The target is Peptidase E from the Patescibacteria group.

Target sequence: MDTGKLLLTSTGLSSENIAKRFQSFFADSGSQAVAIITTAAEGKEQNKYSQLAKKQFKKMGFTKIDFVDLETEPTIDFSSYRVIYVCGGNTFKLLKFARKANFQSSVNNLIKRNGVYVGVSAGSIIVSPSINIANEVEPDSNDIGLEDLTGFNITNLIILPHYSPEVEEETKAFETKYGVTVERLNNYQAVLIENGEKTIIE

Starting binder sequence: GDDDERREEELRKERRKIRRQHRNALEMLEMLEELLEDDGDDDEELEELLEDVPEDIEEFAELLEEFQEDQEEYERRRRRGRGR

A model of the two together, with the target as the first chain:
Amino acid sequence: MDTGKLLLTSTGLSSENIAKRFQSFFADSGSQAVAIITTAAEGKEQNKYSQLAKKQFKKMGFTKIDFVDLETEPTIDFSSYRVIYVCGGNTFKLLKFARKANFQSSVNNLIKRNGVYVGVSAGSIIVSPSINIANEVEPDSNDIGLEDLTGFNITNLIILPHYSPEVEEETKAFETKYGVTVERLNNYQAVLIENGEKTIIE
Amino acid sequence: GDDDERREEELRKERRKIRRQHRNALEMLEMLEELLEDDGDDDEELEELLEDVPEDIEEFAELLEEFQEDQEEYERRRRRGRGR
Repeated sequence: MDTGKLLLTSTGLSSENIAKRFQSFFADSGSQAVAIITTAAEGKEQNKYSQLAKKQFKKMGFTKIDFVDLETEPTIDFSSYRVIYVCGGNTFKLLKFARKANFQSSVNNLIKRNGVYVGVSAGSIIVSPSINIANEVEPDSNDIGLEDLTGFNITNLIILPHYSPEVEEETKAFETKYGVTVERLNNYQAVLIENGEKTIIE
Repeated sequence: GDDDERREEELRKERRKIRRQHRNALEMLEMLEELLEDDGDDDEELEELLEDVPEDIEEFAELLEEFQEDQEEYERRRRRGRGR
């Protein structure tokens, strides 16, 4: 059954198991379009991880792969894309421009039409109820002074990407401070959410 | 004082950031190697990535070594200050 999916990752389609699971969502990738959102990435589409993502999608048989920067294209229409892939980088910058572009609505509509959202690092964090974990556990620089850290709340999960035991004490303190449970994802793990169910891919 | 605590926190955060970048660069190299093994076309974009990523890995490894040396010196100073 074709369903809307959130695939939340630390480093994208980096491991064989994550990439294979992603590919299993499509009978024919050649007829599907991908938008790679570069807004958070330093250097935007010139960023090494943005370019790698495009190569990976080409290898999987996708033939329409567009880079999109919500900072410069805030009115873009996503209705023709089956996949929205959100690159990592600065989470505060991403949220600011994603809000200005009404990107939350675009993601909700993608899921409603049975599309696939792939979050990478910051892209995994912004769909949570709050991006405060980026500030308090593995802090990005909030150079723009963003005060409202409310996320898109597309999932109840609080994702900590790039997890290693080095940050466990800070993570537990965060959980206690806010009364939440954090989903810890190392670089080889992903969370798949579909039909309200969570599956860990590793 | 407060300035010392702030500096230690900033250095700890910077070390953590570099360690993350090093891990991510190593993983990128693995992904690039897989792309080459799948009989893909040689192209200029992939070749550029193959030139840049190993240099990044070496740079991050050197920075992490410097942090480790600084930490060992700090621990030696702490022991001398306590072990009188």

None of these binders was made or tested, and all structures and binding effects described here are computed predictions.

## Round 1: R16K

With R16K, predicted binding came out weaker than for the parent sequence, at this point the starting design. R16, on the binder's first helix, had lain against the target's E166 and V167 and formed a salt bridge with E170. The lysine variant could not be placed reliably on the target. Since lysine keeps the charge, arginine's longer reach and broad guanidinium group probably mattered here.

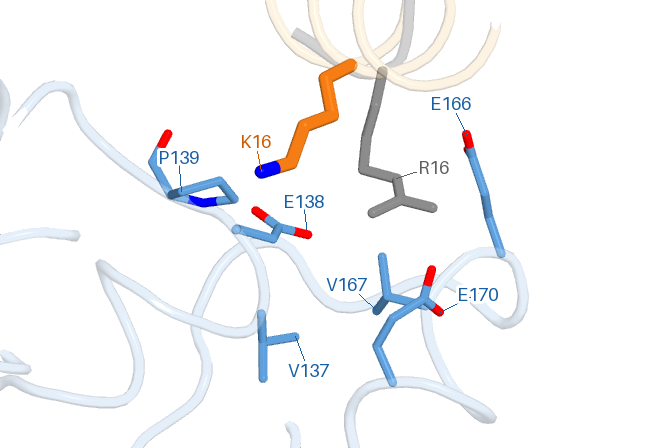
R16K overlaid on the parent's pose near target E166, V167 and E170, with the old side chain gray, the new one orange and target residues blue. Each close-up shows one of several predicted models, with close polar atoms joined by dashes; some don't hold up in repeat predictions, and the text doesn't count them.

## Round 2: R16N, E65A, Q71V

Following R16N, E65A and Q71V, the complex was predicted to be less stable, and its arrangement became uncertain. Binder E65 and Q71, on the second helix, had made no lasting target contact. Losing the salt bridge from position 16 to the target's E170 was the likeliest cause, though the mutations were not separated.

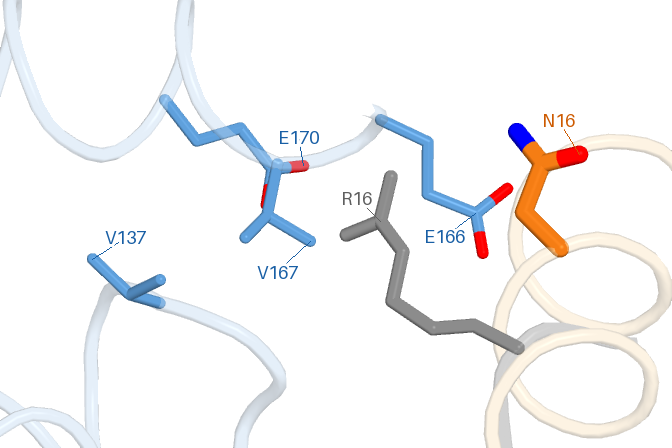
R16N beside target V137, E166, V167 and E170.

## Round 3: D39E

When it came to D39E, predicted binding got worse. Binder D39, on the first helix, had no persistent partner on the target, and glutamate adds only a methylene. Even so, the variant had no dependable docking position, a result the contacts did not explain.

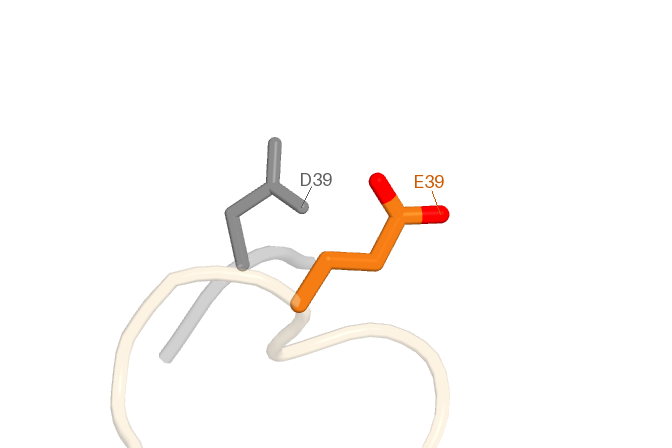
D39E overlaid on the parent's pose, with no target residue near enough to draw.

## Round 4: R16N, R19H, M28A

Swapped into the parent sequence, R16N, R19H and M28A impaired predicted binding and left the pose unresolved. The two arginines had paired with the target's E170 and E166, respectively, while binder M28 had rested on target K48, Y49 and L52. Two positive charges and a hydrophobic side chain went at once, so no single loss could be blamed.

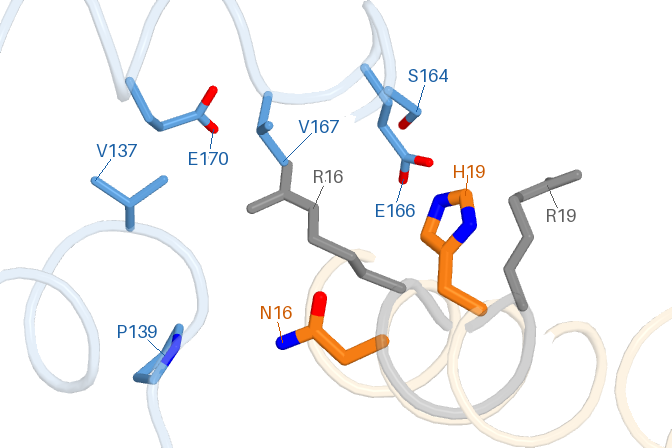
R16N and R19H overlaid on the parent's pose near target S164, E166, V167 and E170.

## Round 5: N24L

With N24L, predicted binding was about equal to that of the parent sequence, which was retained. Binder N24, on the first helix, had hydrogen-bonded to the target's N187 and made a backbone hydrogen bond with Y49. Leucine kept the latter and traded the former for packing against target T11, Y49 and H162, apparently an even exchange.

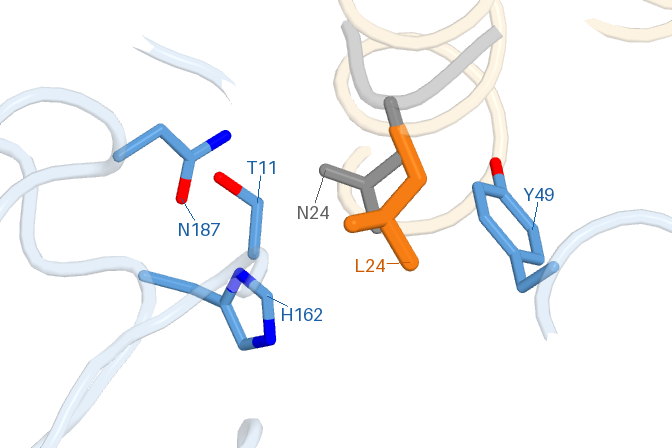
N24L among target T11, Y49, H162 and N187.

## Round 6: N24S, A25S, E45G

Following N24S, A25S and E45G, the modelled complex was less stable, with no well-defined pose. Serine shortened the side chain that had reached the target's N187, while binder A25 had only grazed target Y49. E45G removed a salt bridge to target K55 and put a flexible glycine into the second helix. Any of these could have contributed.

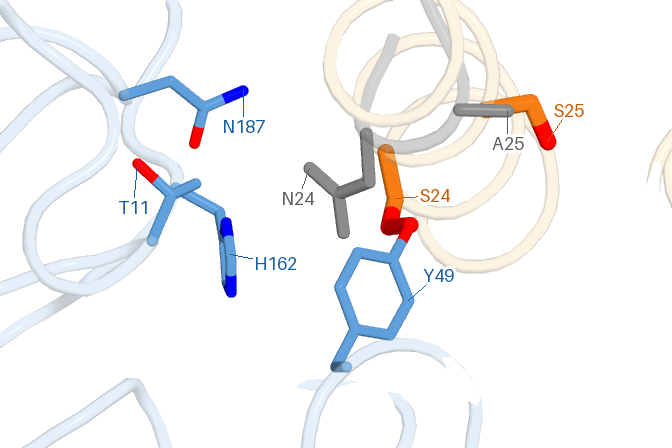
N24S and A25S near target T11, Y49, H162 and N187.

## Round 7: R20N

As for R20N, binding was predicted to worsen. Binder R20, one helical turn beyond R16, had formed a salt bridge with the target's E138 and leaned on H162. The variant could not be docked with any certainty, plausibly because a short, neutral asparagine cannot do both jobs.

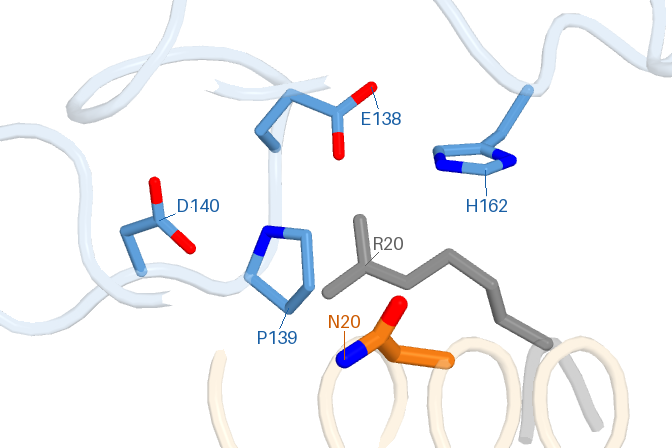
R20N near target E138, P139, D140 and H162.

## Round 8: R16Q, D43G, D56Y

Introduced together, R16Q, D43G and D56Y weakened predicted binding. Each removed one side of a salt bridge: binder R16 had paired with target E170, D43 in the connecting loop with target K55, and D56 on the second helix with target K48. No trustworthy pose emerged, consistent with lost charge complementarity, although the individual costs were unknown.

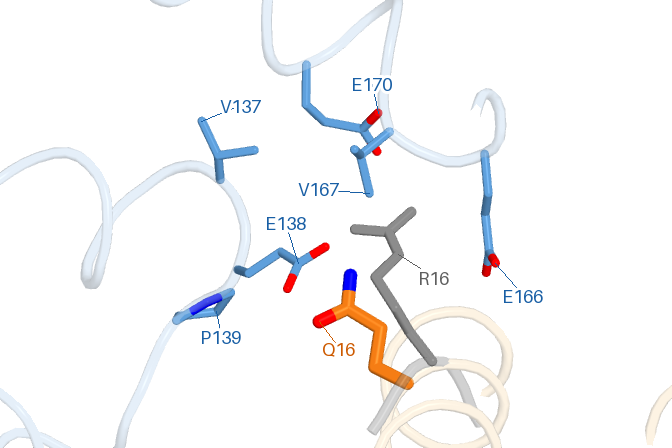
R16Q overlaid on the parent's pose near target E138, E166, V167 and E170.

## Round 9: L35I, P54E

With L35I and P54E, predicted binding came out stronger, and this variant became the parent sequence. Binder I35 sat against the target's K59 as leucine had, and position 54 made no steady target contact before or after. Elsewhere, binder R20 gained packing on target E138 and binder L49 on target Q51, while binder E27 lost its hydrogen bond to target T11.

Removing a proline may have regularized the second helix, but neither mutation was tried alone.

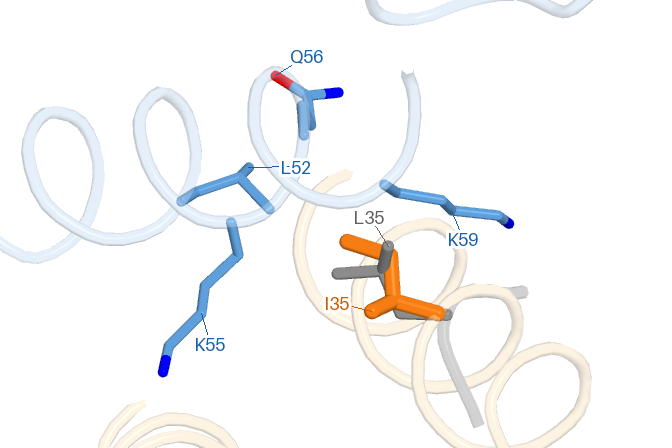
L35I beside target L52, K55, Q56 and K59.

## Round 10: R12N, R23H, D43I

Following R12N, R23H and D43I, the complex was computed to be less stable, and the binder's placement was doubtful. Binder R12 had no regular partner, and R23 only brushed the target's H162, S164 and N187. The clearest loss was the salt bridge from binder D43 to target K55. A hydrophobic isoleucine may also have suited that loop poorly.

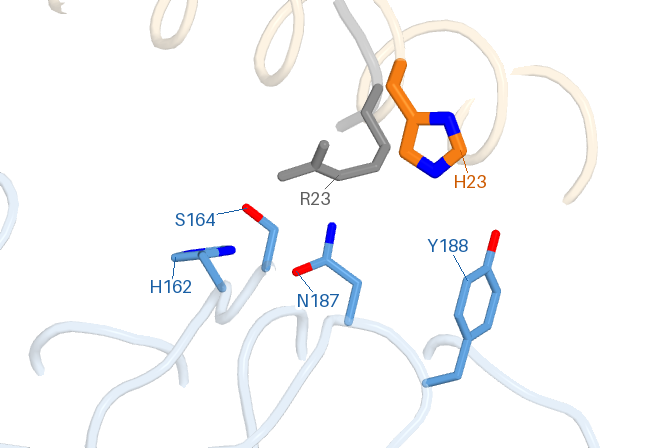
R23H overlaid on the parent's pose near target H162, S164, N187 and Y188.

## Round 11: R12H, R23N, N24I

When it came to R12H, R23N and N24I, predicted binding stayed about where it was, and the parent sequence stood. Binder H12 remained out of steady contact, and N23 just skimmed the target's N187. I24 exchanged the hydrogen bond to N187 for packing on target Y49 and H162, much as leucine had.

Among other shifts, binder R20 gained a salt bridge to target D140, and binder E27 lost its hydrogen bond to N187. Arginines 12 and 23 appeared replaceable, adding to the suspicion on D43I in the previous round.

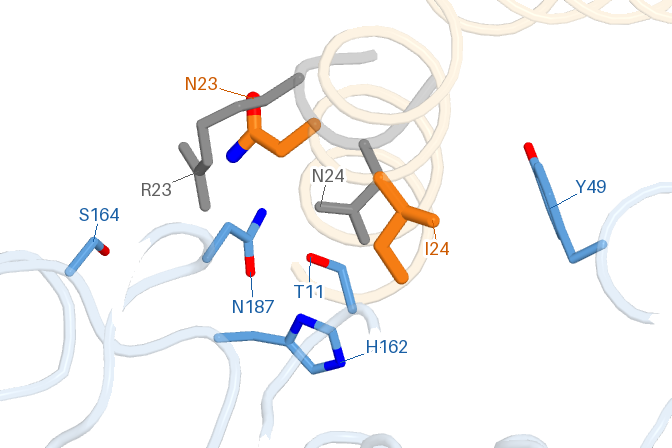
N24I and R23N near target T11, Y49, H162, S164 and N187.

## Round 12: R20H

Placed in the parent sequence, R20H impaired predicted binding. Histidine still packed on the target's H162, and it hydrogen-bonded to that residue's backbone and to E138. However, the salt bridge to E138 was gone, as was binder R16's packing on target E166. Taken with R20N, this suggested that position 20 needed a long, positively charged side chain.

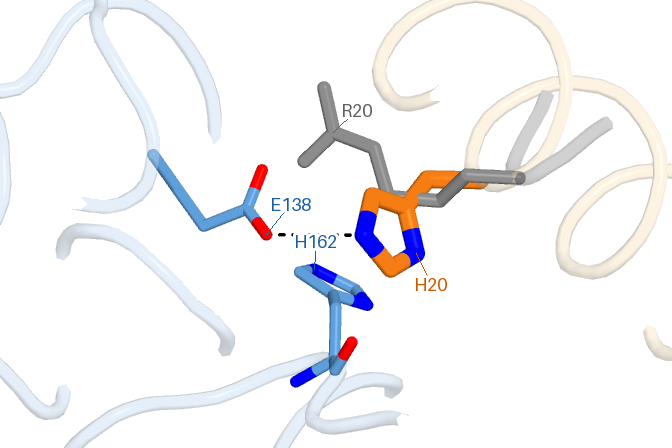
R20H with target E138 and H162.

## Round 13: E27M

With E27M, predicted binding came out far stronger, giving a new parent sequence. Binder E27, on the first helix, had packed against and hydrogen-bonded to the target's N187 and Y188. Methionine gave up those bonds but kept the packing and extended it to target T11 and S14. Binder R23 also gained a salt bridge to target E166, and binder E30 a hydrogen bond to Y188.

Partly burying a carboxylate costs hydration that hydrogen bonds may not repay. Methionine probably filled this site without that penalty.

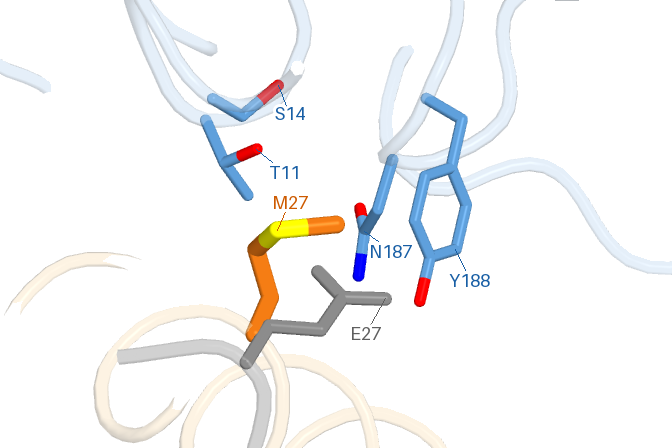
E27M among target T11, S14, N187 and Y188.

## Round 14: M27L, M31L, R84Q

Following M27L, M31L and R84Q, the modelled complex was about equally stable, and the mutations were not kept. Binder L27 touched the same target residues as methionine, L31 still lay on target S14 and L52, and the C-terminal position 84 stayed uninvolved. Binder L49 lost its packing on target Q51. Positions 27 and 31 seemed to accept either hydrophobic side chain.

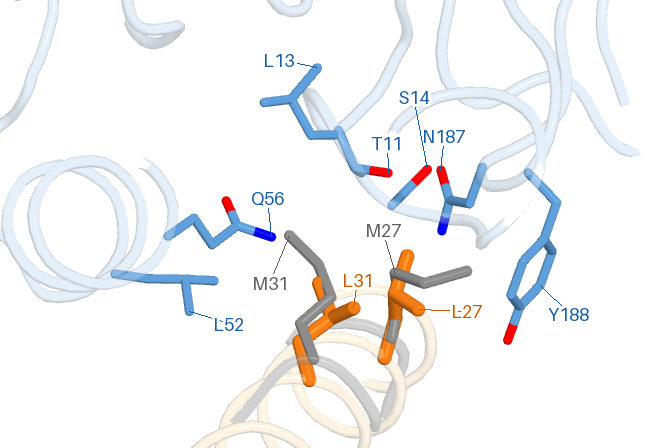
M27L and M31L near target T11, S14, L52, Q56, N187 and Y188.

## Round 15: A25K, L49P

As for A25K and L49P, predicted binding got much worse, and no credible pose was found. Binder L49 had nestled against the target's K48, Q51 and L52, and proline would be expected both to shrink that contact and to distort the second helix. Lysine at binder position 25, where alanine had lightly touched target Y49, may also have crowded the interface.

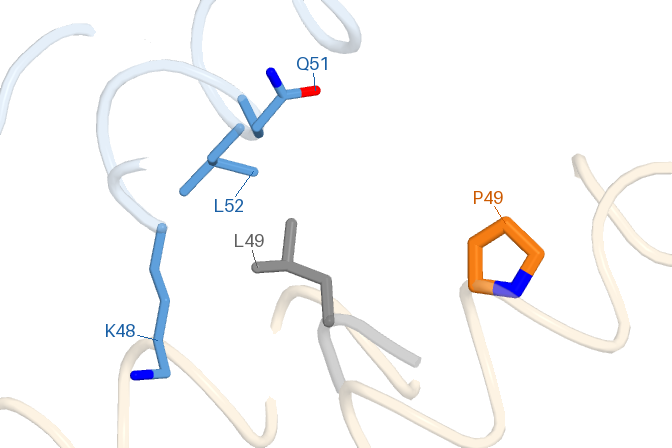
L49P overlaid on the parent's pose near target K48, Q51 and L52.

## Round 16: M28A, M31L, V53F

Swapped in together, M28A, M31L and V53F boosted predicted binding, and the variant became the parent sequence. Binder M28 had covered the target's K48, Y49 and L52, whereas alanine reached only Y49. On the second helix, V53 had scarcely met K48, but phenylalanine packed on all three. Binder L31 added target Q56 to its contacts, and binder M27 added target S15. The backbone hydrogen bond with Y49 moved from binder N24 to A25, and binder E30 lost its bond to target Y188.

The ring appeared to take over the surface that methionine vacated. That would make M28A and V53F complementary, although no variant isolated the pair.

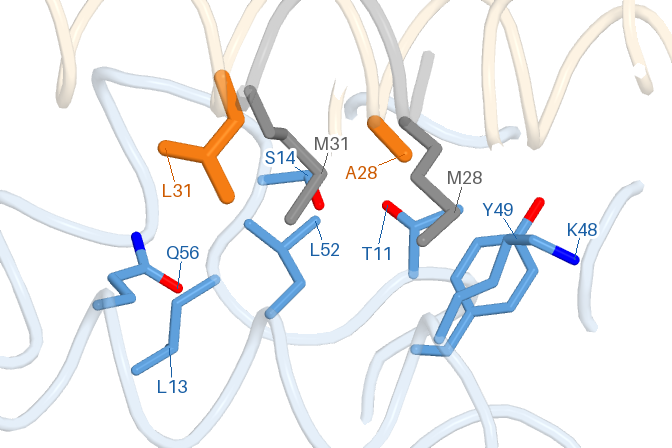
M31L and M28A near target S14, K48, Y49, L52 and Q56.

## Round 17: L32M

With L32M, predicted binding came out far weaker than for the parent sequence. Binder L32, on the first helix, had packed on the target's L52, and the variant had no reliable pose. A branched leucine may have supported the local packing better than flexible methionine, but this one contact hardly explained so large a drop.

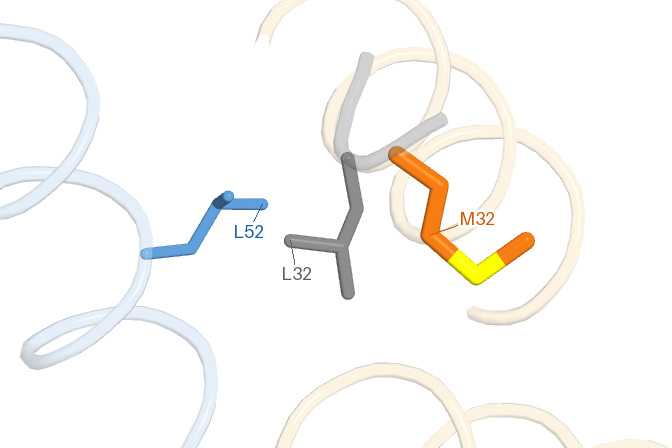
L32M overlaid on the parent's pose beside target L52.

## Round 18: N24Q

Following N24Q, the complex was predicted to be about equally stable, so asparagine stayed. In this parent sequence, binder N24 had hydrogen-bonded to the target's H162 and N187, whereas glutamine lay against target Y49. Once again, packing seemed to compensate for lost hydrogen bonds at this position.

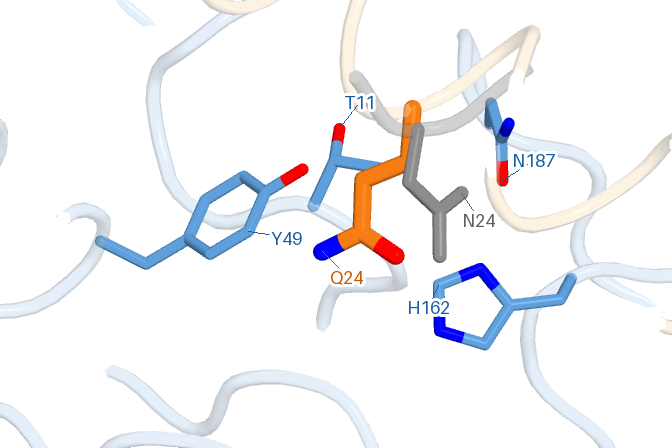
N24Q among target T11, Y49, H162 and N187.

## The resulting design

The best design came from round 16 and carried E27M, M28A, M31L, L35I, V53F and P54E. Its interface was modelled with confidence, and its predicted binding was far better than that of the starting design.

Final binder sequence: GDDDERREEELRKERRKIRRQHRNALMALELLEEILEDDGDDDEELEELLEDFEEDIEEFAELLEEFQEDQEEYERRRRRGRGR

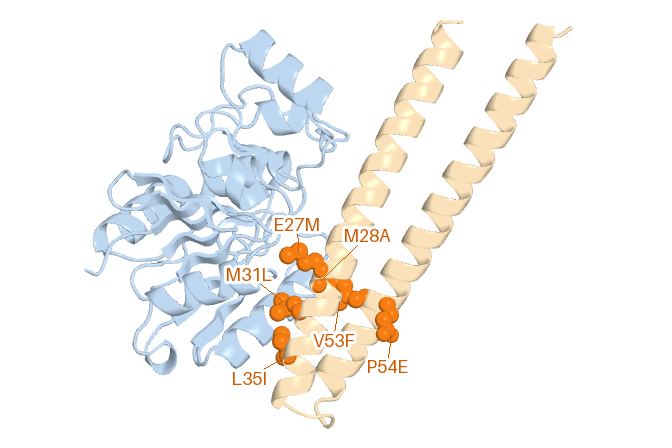
The whole final complex, with the target pale blue, the binder pale orange and side chains that differ from the start shown as orange spheres.

## What the predictions favored

The predictions favored a hydrophobic center flanked by complementary charges. Binder position 27 did best with methionine or leucine against the target's T11, S14, N187 and Y188, and replacing glutamate there gave the clearest gain. Binder L31, L32, L49 and F53 gathered around target L52, with a small A28 and the F53 ring sharing target Y49, while binder I35 lay along target K55, Q56 and K59. Position 24 was more forgiving, accepting asparagine, glutamine, leucine or isoleucine.

On one flank, binder arginines 16, 19 and 20 met the target's E170, E166 and E138, with single mutations supporting the need for arginine at 16 and 20. On the other, binder D38, E45, D52 and D56 paired with target K59, K55 and K48, though none of these was changed alone.

The predictions argued against shortening those arginines, even to lysine at 16, and against methionine at 32 or, for unclear reasons, glutamate at 39. On the weaker evidence of combined mutations, they also discouraged removing the acidic residues facing the target's lysines, placing a bulky charge at 25, or putting proline or glycine into the second helix.